The target is a MarR-family DNA-binding transcriptional regulator from Variovorax sp. 770b2.

Target sequence: MPAKKISATSKSALPFTASHASLLVGGTDQTLRRVTLGLAVLGWVLADIRAGFGKLVHVSPFQYVALQAIARVTTDDPWTTQSVARHFRVTKAFVSMELKPLIAKDLIRADPTANDKRSKIFSLTEHGTHALVALAPVQQKINDLLYSQFDSAGLVQLGETIERMLTDAEQASEYLKQLLASRKFEIE

Starting nanobody binder, numbered sequentially along the chain: QVQLQESGGGLVQPGGSLRLSCAASGSTSIILSMGWYRQAPGKQRELVAAININGNTYYADSVKGRFTISRDNAKNTVYLQMNSLKPEDTAVYYCTAIVLGDFALYWGQGTQVTVSS

The two are predicted to dock like this:
């Protein structure tokens, strides 16, 4: 004669930070939480390294990374006010303000586009080239330390992983933007 | 305040050679890079060559294979060996330096290089 079993409730625990089974290594989110924290801490450390480079030459962390990006322009994809703003996820107004000191120091030049005076094309000056030659030994040492555990194949694989994460991060960022703007959508 | 003193300019026939020298003095900061700019009459100043404290170099395309920059860090002196000179190399050559603490260029007074037959 079967008796009804009284179900036991487990002690409540915090929800996992993901729901897909592939993200629950060993049935928990512990590995994922370690990776997510590690990425956040790495982001802060890398920002601090950029600030250190900026102090060597009296530029802001943003100005430093913008200078490095402008130096590597290809002929098919020039840096404009809009493309700098999009790449770094900042406003065009912020780009204009932050790049003014680089122009004043003659490290970059800004040329108007043919059809839009608010849009500029940025390029490296001769002085900017010489400045990057001057800073290269410090940059080389820092990168040699930072990537010291990679061989060529590992560095390529890291780059591919980062590109995939950036694509997914843009989707996650868009979801968050929509959530933050939900009040606006309800009003409209 | 960095002072830069150039020497070695002059008149030379096409295909000839000159060696420019520039000594830096008065700097309280490390000199990160030294280089040479040139300016021909009616033209913009251009970076010809630069060398940093590790010996990494930059050359303008117009001088690659003909000019060689070198640096004696102990003497804070830069050299520009100019070979296979062409009339187009005629310009005032300026020694420059960048020091630790900012990207400002320090400039010498310039030395004339004239390549003509």
């Amino acid at each position: 004669m079967p008796a009804k079993k009284i179900s036991a409730t487990s002690k409540s625990a915090l929800p996992f930070t993901a729901s897909h089974a592939s993200l629950l290594v060993g049935g928990t989110d512990q590995t994922l939480r370690r990776v997510t924290l590690g990425l956040a801490v790495l982001g802060w450390v890398l920002a601090d390294i950029r600030a250190g480079f900026g102090k060597l030459v009296h530029v802001s962390p943003f100005q430093y990374v913008a200078l490095q990006a402008i130096a590597r322009v290809t002929t098919d994809d020039p840096w404009t006010t809009q493309s700098v703003a999009r790449h770094f996820r900042v406003t065009k107004a912020f780009v204009s303000m932050e790049l003014k000191p680089l122009i004043a120091k003659d490290l970059i030049r800004a040329d108007p586009t043919a059809n839009d005076k608010r849009s500029k094309i940025f390029s490296l000056t001769e002085h900017g080239t010489h400045a990057l030659v001057a800073l290269a030994p410090v940059q080389q040492k820092i990168n040699d330390l930072l990537y010291s555990q990679f061989d060529s194949a590992g560095l390529v694989q890291l780059g591919e992983t980062i590109e995939r994460m950036l694509t997914d991060a843009e989707q996650a960022s868009e979801y968050l933007k929509q959530l933050l703007a939900s009040r606006k959508f309800e009003i409209e | 305040q960095v002072q830069l003193q150039e020497s070695g300019g002059g008149l030379v026939q096409p295909g000839g050679s000159l060696r420019l020298s520039c000594a830096a003095s008065g700097s309280t900061s490390i000199i990160l890079s030294m280089g040479w700019y040139r300016q021909a009459p009616g033209k913009q100043r251009e970076l010809v060559a630069a060398i940093n404290i590790n010996g990494n170099t930059y050359y303008a395309d117009s001088v690659k294979g003909r000019f060689t920059i070198s640096r004696d860090n102990a003497k804070n002196t830069v050299y520009l060996q100019m070979n296979s000179l062409k009339p187009e190399d005629t310009a005032v050559y300026y020694c420059t330096a960048i020091v630790l603490g900012d990207f400002a260029l320090y400039w010498g007074q310039g030395t004339q290089v004239t390549v003509s037959s």

Every structure here, and every verdict on whether binding rises, falls or holds, is computed rather than measured.

Trial 1 makes L32F and A50P in the binder, where L32 in CDR1 rests on target A134 and A50 in CDR2 on target H130. Does the pair raise binding?

Prediction: It doesn't; it lowers it sharply, and no reliable complex emerges. Proline lacks a backbone NH and may distort the strand entering CDR2, though neither mutation is tested alone. The starting design remains the current lead.

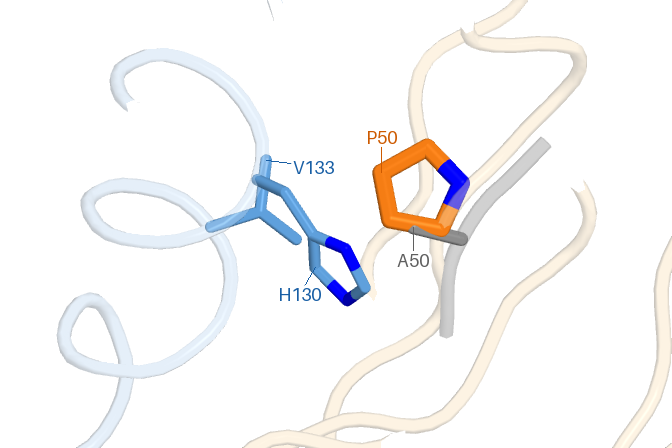
A50P near target H130 and V133, with the old side chain gray, the new one orange and target residues blue. In every panel, a dashed line is a polar contact in that particular model; the description keeps to bonds found in a majority of the models.

Trial 2 pairs Y58F with I98L. Binder Y58 in CDR2 touches target T129, while I98 in CDR3 lies against target H130, A131 and A134. Is binding improved, impaired or maintained?

Prediction: Likely impaired, severely. The binder finds no convincing placement. Both mutations look conservative, but the tyrosine hydroxyl or isoleucine's branching may matter for fitting this helix.

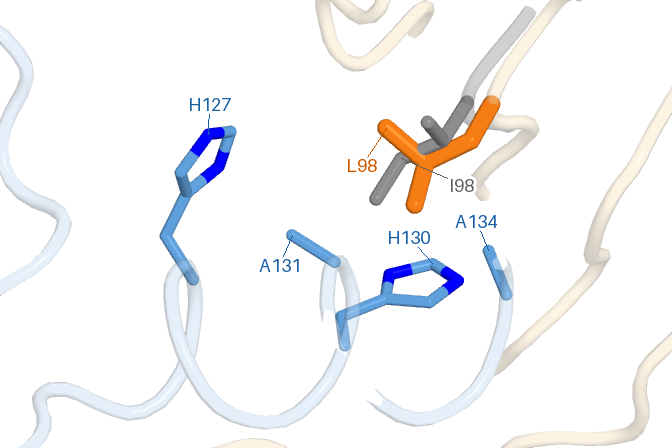
I98L beside target H127, H130, A131 and A134.

Trial 3 makes I53L and N56Q in CDR2, where I53 sits against target P137 and N56 grazes target V133 and Q140. Would this bind any differently from the current lead?

Prediction: Yes, more strongly. Binder Q56 hydrogen-bonds to target Q140, while L53 only brushes target P137. Glutamine's extra methylene plausibly brings its amide within reach. Both mutations carry forward.

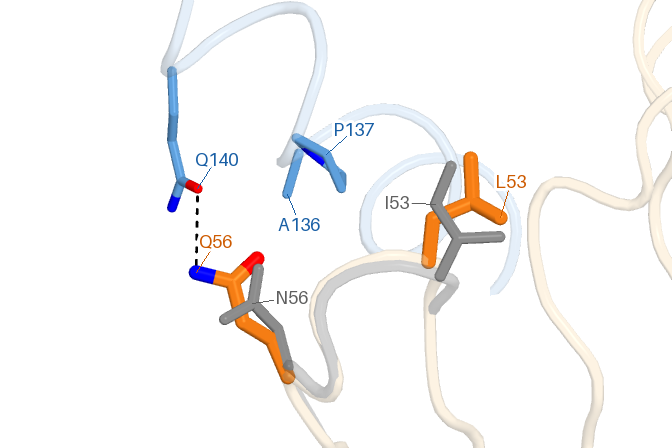
N56Q and I53L with target A136, P137 and Q140.

Trial 4 brings N54T and F103N. Binder N54 in CDR2 meets target P137, and F103 in CDR3 nestles among target V57, L107, A131 and L135. Does binding rise?

Prediction: It doesn't; it falls. Binder T54 still meets target P137. N103 hydrogen-bonds to the backbone of target V57 and H58 and touches target V57 and K105, but gives up the other three hydrophobic partners. The new bonds probably cannot repay the ring's lost burial.

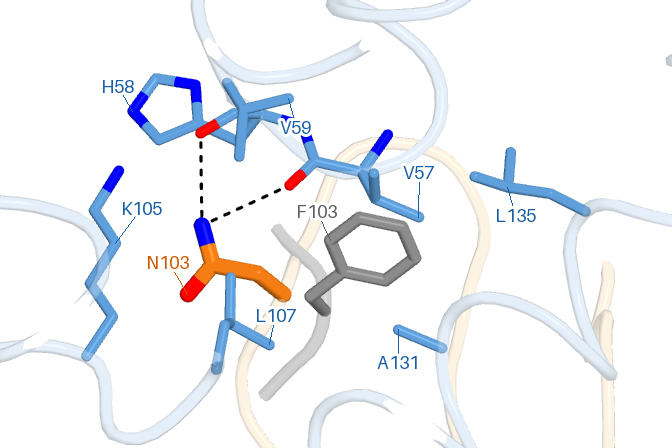
F103N among target V57, H58, K105, L107, A131 and L135.

Trial 5 tries N54W and F103Y, again changing the contacts with target P137 and the hydrophobic patch around target V57. Do they improve, impair or maintain binding?

Prediction: They likely impair it greatly, leaving no dependable bound structure. Tryptophan may be too bulky, or the added hydroxyl may sit poorly among nonpolar side chains.

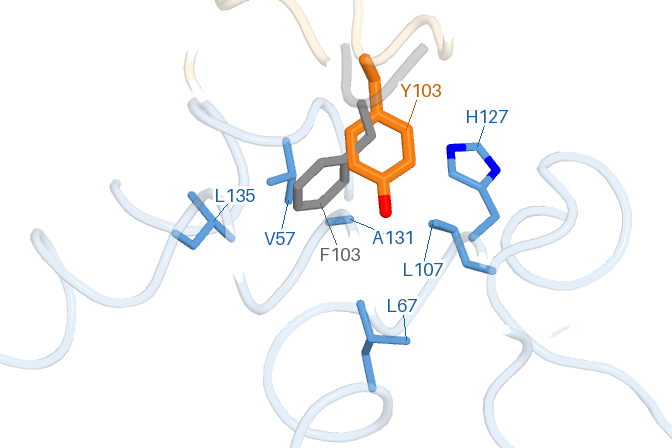
F103Y among target V57, L67, L107, H127, A131 and L135.

Trial 6 makes S33A and G101A. Binder S33 in CDR1 hydrogen-bonds to target H130 and touches target A134; G101 in CDR3 bonds backbone to backbone with target L56. Would binding differ?

Prediction: Yes, it is stronger. Binder A33 stays on target A134, and A101 has no lasting contact. Framework Y37 takes over the bond to target H130, and D102's backbone bonds to target H58. Binder F103 gains target L56 but loses its backbone bond to target H127, and A50 eases off target H130. This rearrangement may outweigh the lost bonds. Both mutations join the current lead.

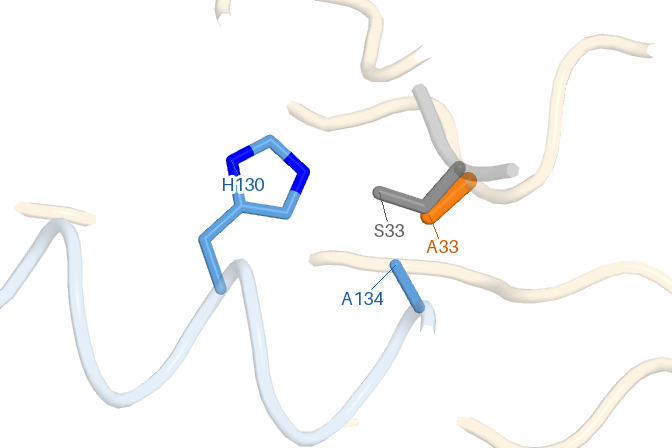
S33A beside target H130 and A134.

Trial 7 combines A50N and Q56I. Binder A50 now skims target H130 and V133, and Q56 bonds to target Q140. Does this strengthen binding?

Prediction: It doesn't; it weakens it drastically, with no trustworthy placement. Isoleucine cannot make glutamine's hydrogen bond, and asparagine may crowd position 50; either could be responsible.

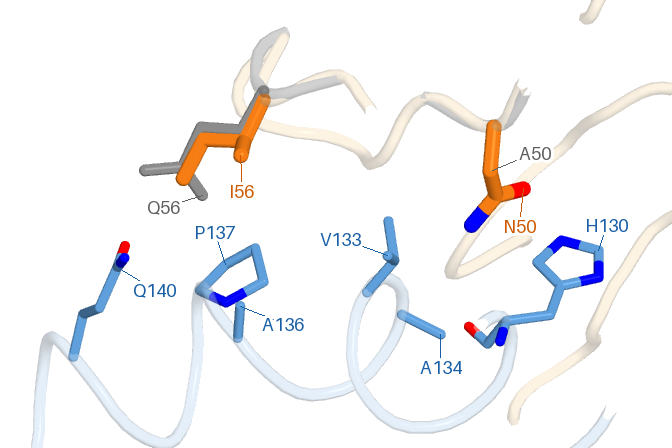
Q56I and A50N, overlaid on the earlier design's pose, near target H130, V133 and Q140.

Trial 8 makes T28D in CDR1 and V99L in CDR3, where neither old residue steadily touches the target. Is binding improved, impaired or maintained?

Prediction: Likely maintained. Neither new side chain engages the target, which probably explains the indifference. The current lead stays.

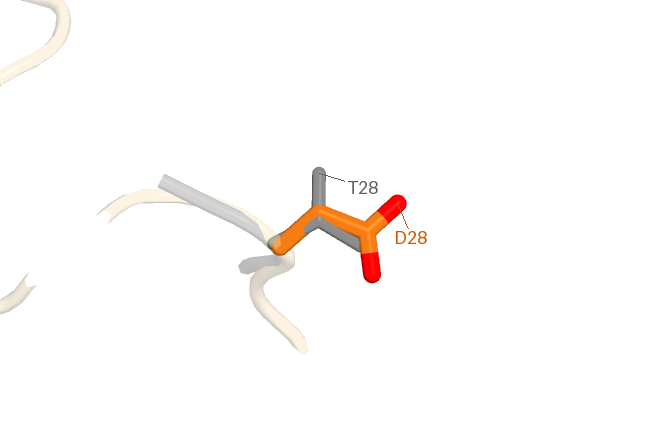
T28D, with no target residue close enough to draw.

Trial 9 couples T28D with A104G in CDR3, another position without a lasting target contact. Would this bind any differently from the current lead?

Prediction: No, essentially no differently. Binder D28 and G104 remain unengaged, so the added charge and lost methyl seem tolerated. Neither is kept.

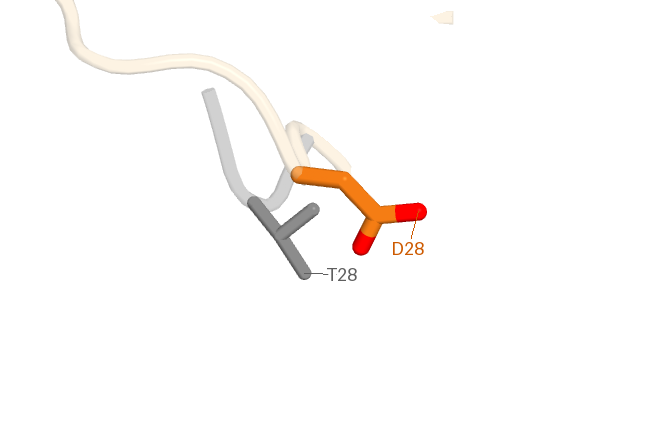
T28D in this variant, with no target residue within drawing range.

Trial 10 introduces G35L and N52F. Binder G35 in CDR1 grazes target H130; N52 in CDR2 hydrogen-bonds to the backbone of target V133 and lies against that residue and target P137. Does binding rise?

Prediction: It doesn't; it drops steeply, and no credible complex forms. Phenylalanine cannot replace the amide's bond, and both larger side chains may crowd the helix.

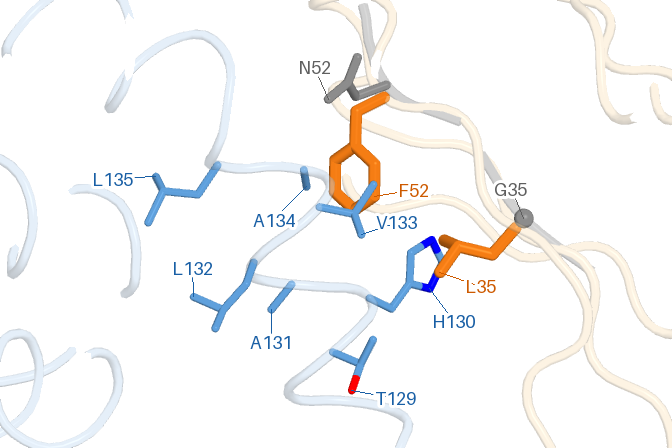
N52F and G35L, overlaid on the earlier design's pose, along target T129 to L135.

Trial 11 makes I98R and D102E in CDR3. Binder I98 contacts target H130 and A134, and D102's backbone bonds to target H58. Do they improve, impair or maintain binding?

Prediction: They likely impair it. Binder E102 keeps the backbone bond, while R98 lies on target A131 and A134. Binder Y37 switches its bond from target H130 to H127, T96 bonds to target H130, and L105 loses target H127. The long, charged arginine may unsettle the fit around these histidines.

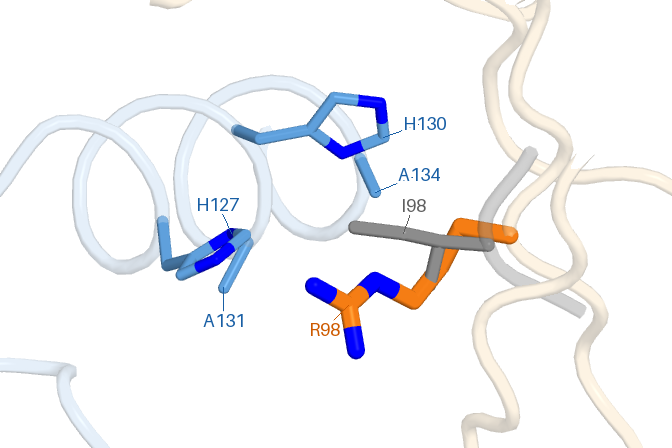
I98R beside target H127, H130, A131 and A134.

Trial 12 tests L53F and L105I. Binder L53 brushes target P137, and L105 in CDR3 leans on target H127. Would binding change?

Prediction: Yes, it is weaker. Both replacements touch the same partners as before, so the contacts do not explain the loss.

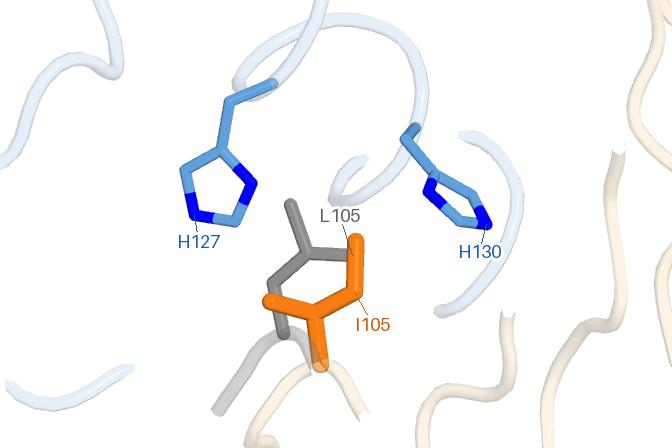
L105I near target H127 and H130.

Trial 13 makes N54S and T96Q. Binder N54 rests on target P137, and T96, at the base of CDR3, just reaches target H130. Does the pair raise binding?

Prediction: It doesn't; it lowers it greatly, leaving the binder's position uncertain. Serine may cover the proline less well, or glutamine may not fit beside the histidine.

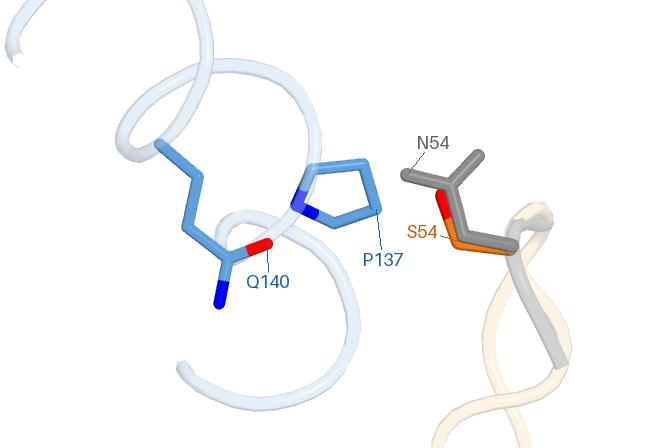
N54S near target P137 and Q140.

Trial 14 joins L32F with D102G. Binder L32 touches target A134, and D102's backbone bonds to target H58. Is binding improved, impaired or maintained?

Prediction: Likely improved. Binder F32 spans target A134 and V138, and G102 bonds backbone to backbone with target V57. Binder L100 settles onto target L56, A134 and L135, as I98 and F103 release target A134 and F103 leaves target L56. The ring covers more helix, and glycine's flexibility plausibly lets CDR3 reseat. Both mutations carry forward. This also points to A50P as the likelier culprit in trial 1.

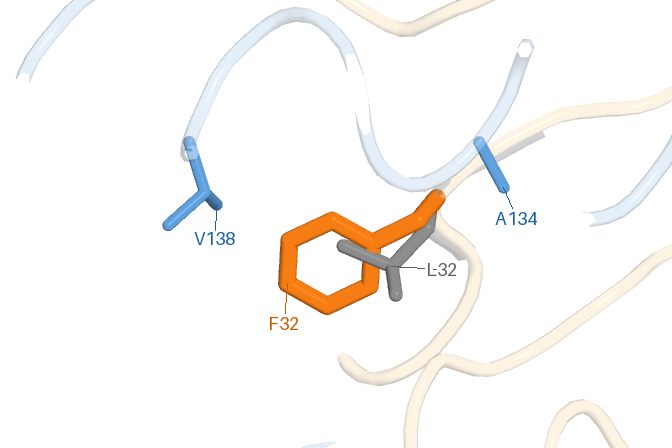
L32F beside target A134 and V138.

Trial 15 makes N54D and T96I, where binder N54 lies on target P137 and T96 skims target H130. Would this bind any differently from the current lead?

Prediction: Yes, far more weakly, with no reliable bound arrangement. A charge against the nonpolar proline may be costly, as may extra bulk at position 96.

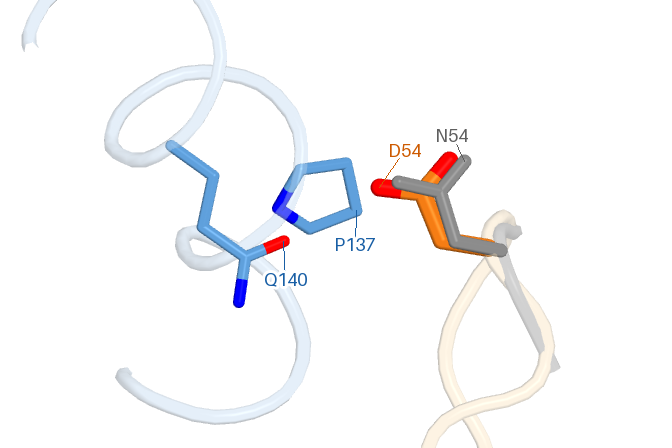
N54D, overlaid on the earlier design's pose, near target P137 and Q140.

Trial 16 pairs Q56T with L105N. Binder Q56 bonds to target Q140, and L105 contacts target H127. Does binding increase?

Prediction: It doesn't; it falls heavily, and no convincing complex appears. Threonine is probably too short for the bond, while asparagine offers the histidine ring less nonpolar surface.

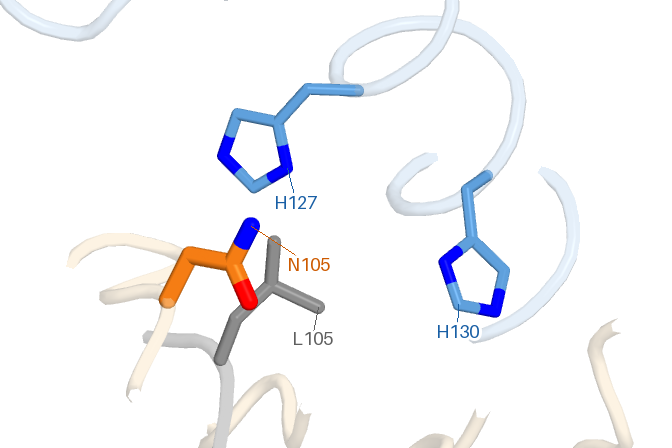
L105N near target H127 and H130.

Trial 17 makes T96S and G102D. Binder T96 grazes target H130, and G102 bonds to the backbone of target V57. Do they improve, impair or maintain binding?

Prediction: They likely impair it. Binder S96 still grazes target H130, but D102's backbone bond returns to target H58. Binder L100 loses all three partners, although F32 gains target L56, and I98 and F103 regain target A134. This supports glycine's role in seating the loop, though T96S may contribute to the loss.

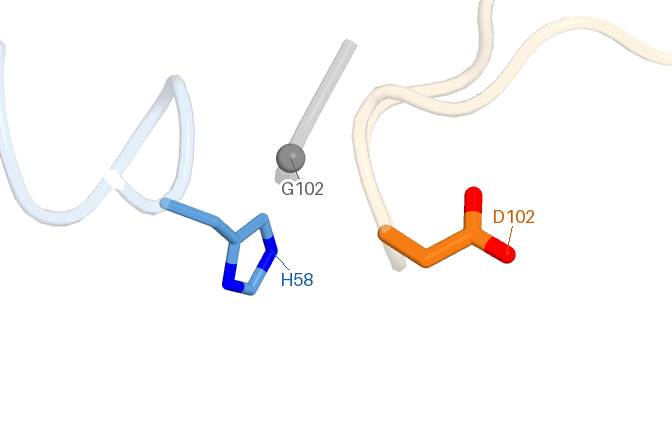
G102D near target H58, with the old binder overlaid on the new pose.

Trial 18 tries N52L and L100F. Binder N52 bonds to the backbone of target V133 and touches target P137; L100 fits against target L56, A134 and L135. Would binding differ?

Prediction: Yes, it is much weaker, without a dependable placement. Leucine forfeits the amide's bond, and phenylalanine may overfill the space at position 100.

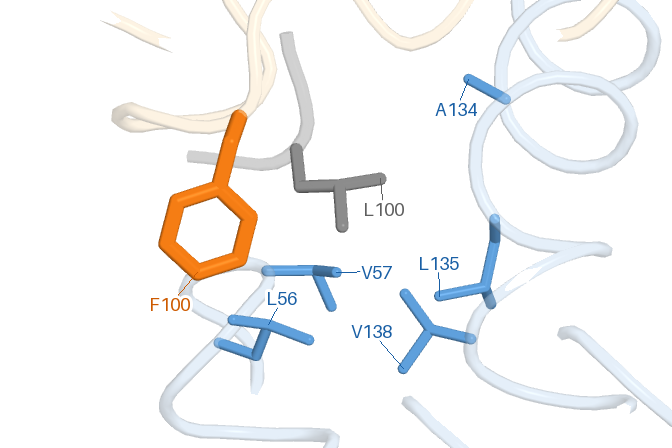
L100F, overlaid on the earlier design's pose, among target L56, V57, A134, L135 and V138.

The best design comes from trial 14. It carries L32F, S33A, I53L, N56Q, G101A and D102G, and is predicted to bind far better than the start.

Final sequence: QVQLQESGGGLVQPGGSLRLSCAASGSTSIIFAMGWYRQAPGKQRELVAAINLNGQTYYADSVKGRFTISRDNAKNTVYLQMNSLKPEDTAVYYCTAIVLAGFALYWGQGTQVTVSS

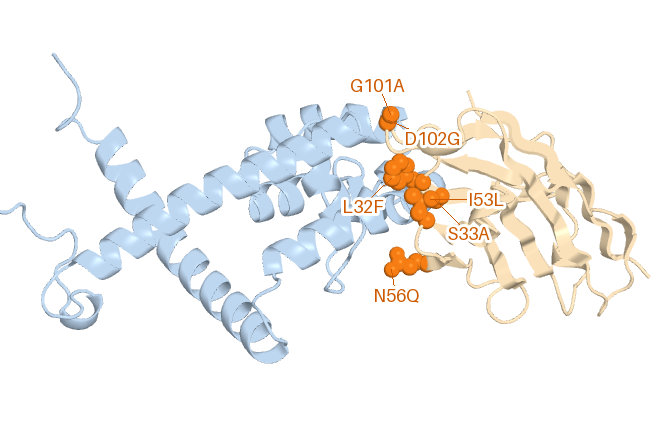
The whole final complex, with the target pale blue, the binder pale orange and side chains that differ from the start as orange spheres.

So what does this target want? Because mutations come in pairs, preferences at single positions are inferences. The predictions favor closely fitted nonpolar side chains along the target's helix from E126 to Q140 and the patch beside it: binder F32 on target A134 and V138, I98 on target H130 and A131, L100 on target L56, A134 and L135, F103 among target V57, L107, A131 and L135, and L105 on target H127. Binder L47 and Y58 cover the region around target T129, and A33 meets target A134.

They also favor neutral polar groups with suitable reach: binder Y37 to target H130, N52 to the backbone of target V133, N54 against target P137, and Q56 to target Q140, with a flexible glycine at binder position 102. They argue against proline or added bulk at binder positions 35 and 50, polar replacements at 98, 103 and 105, and giving up T96 or the CDR2 amides. Mutations at binder positions 28, 99 and 104, off the interface, bring no predicted gain.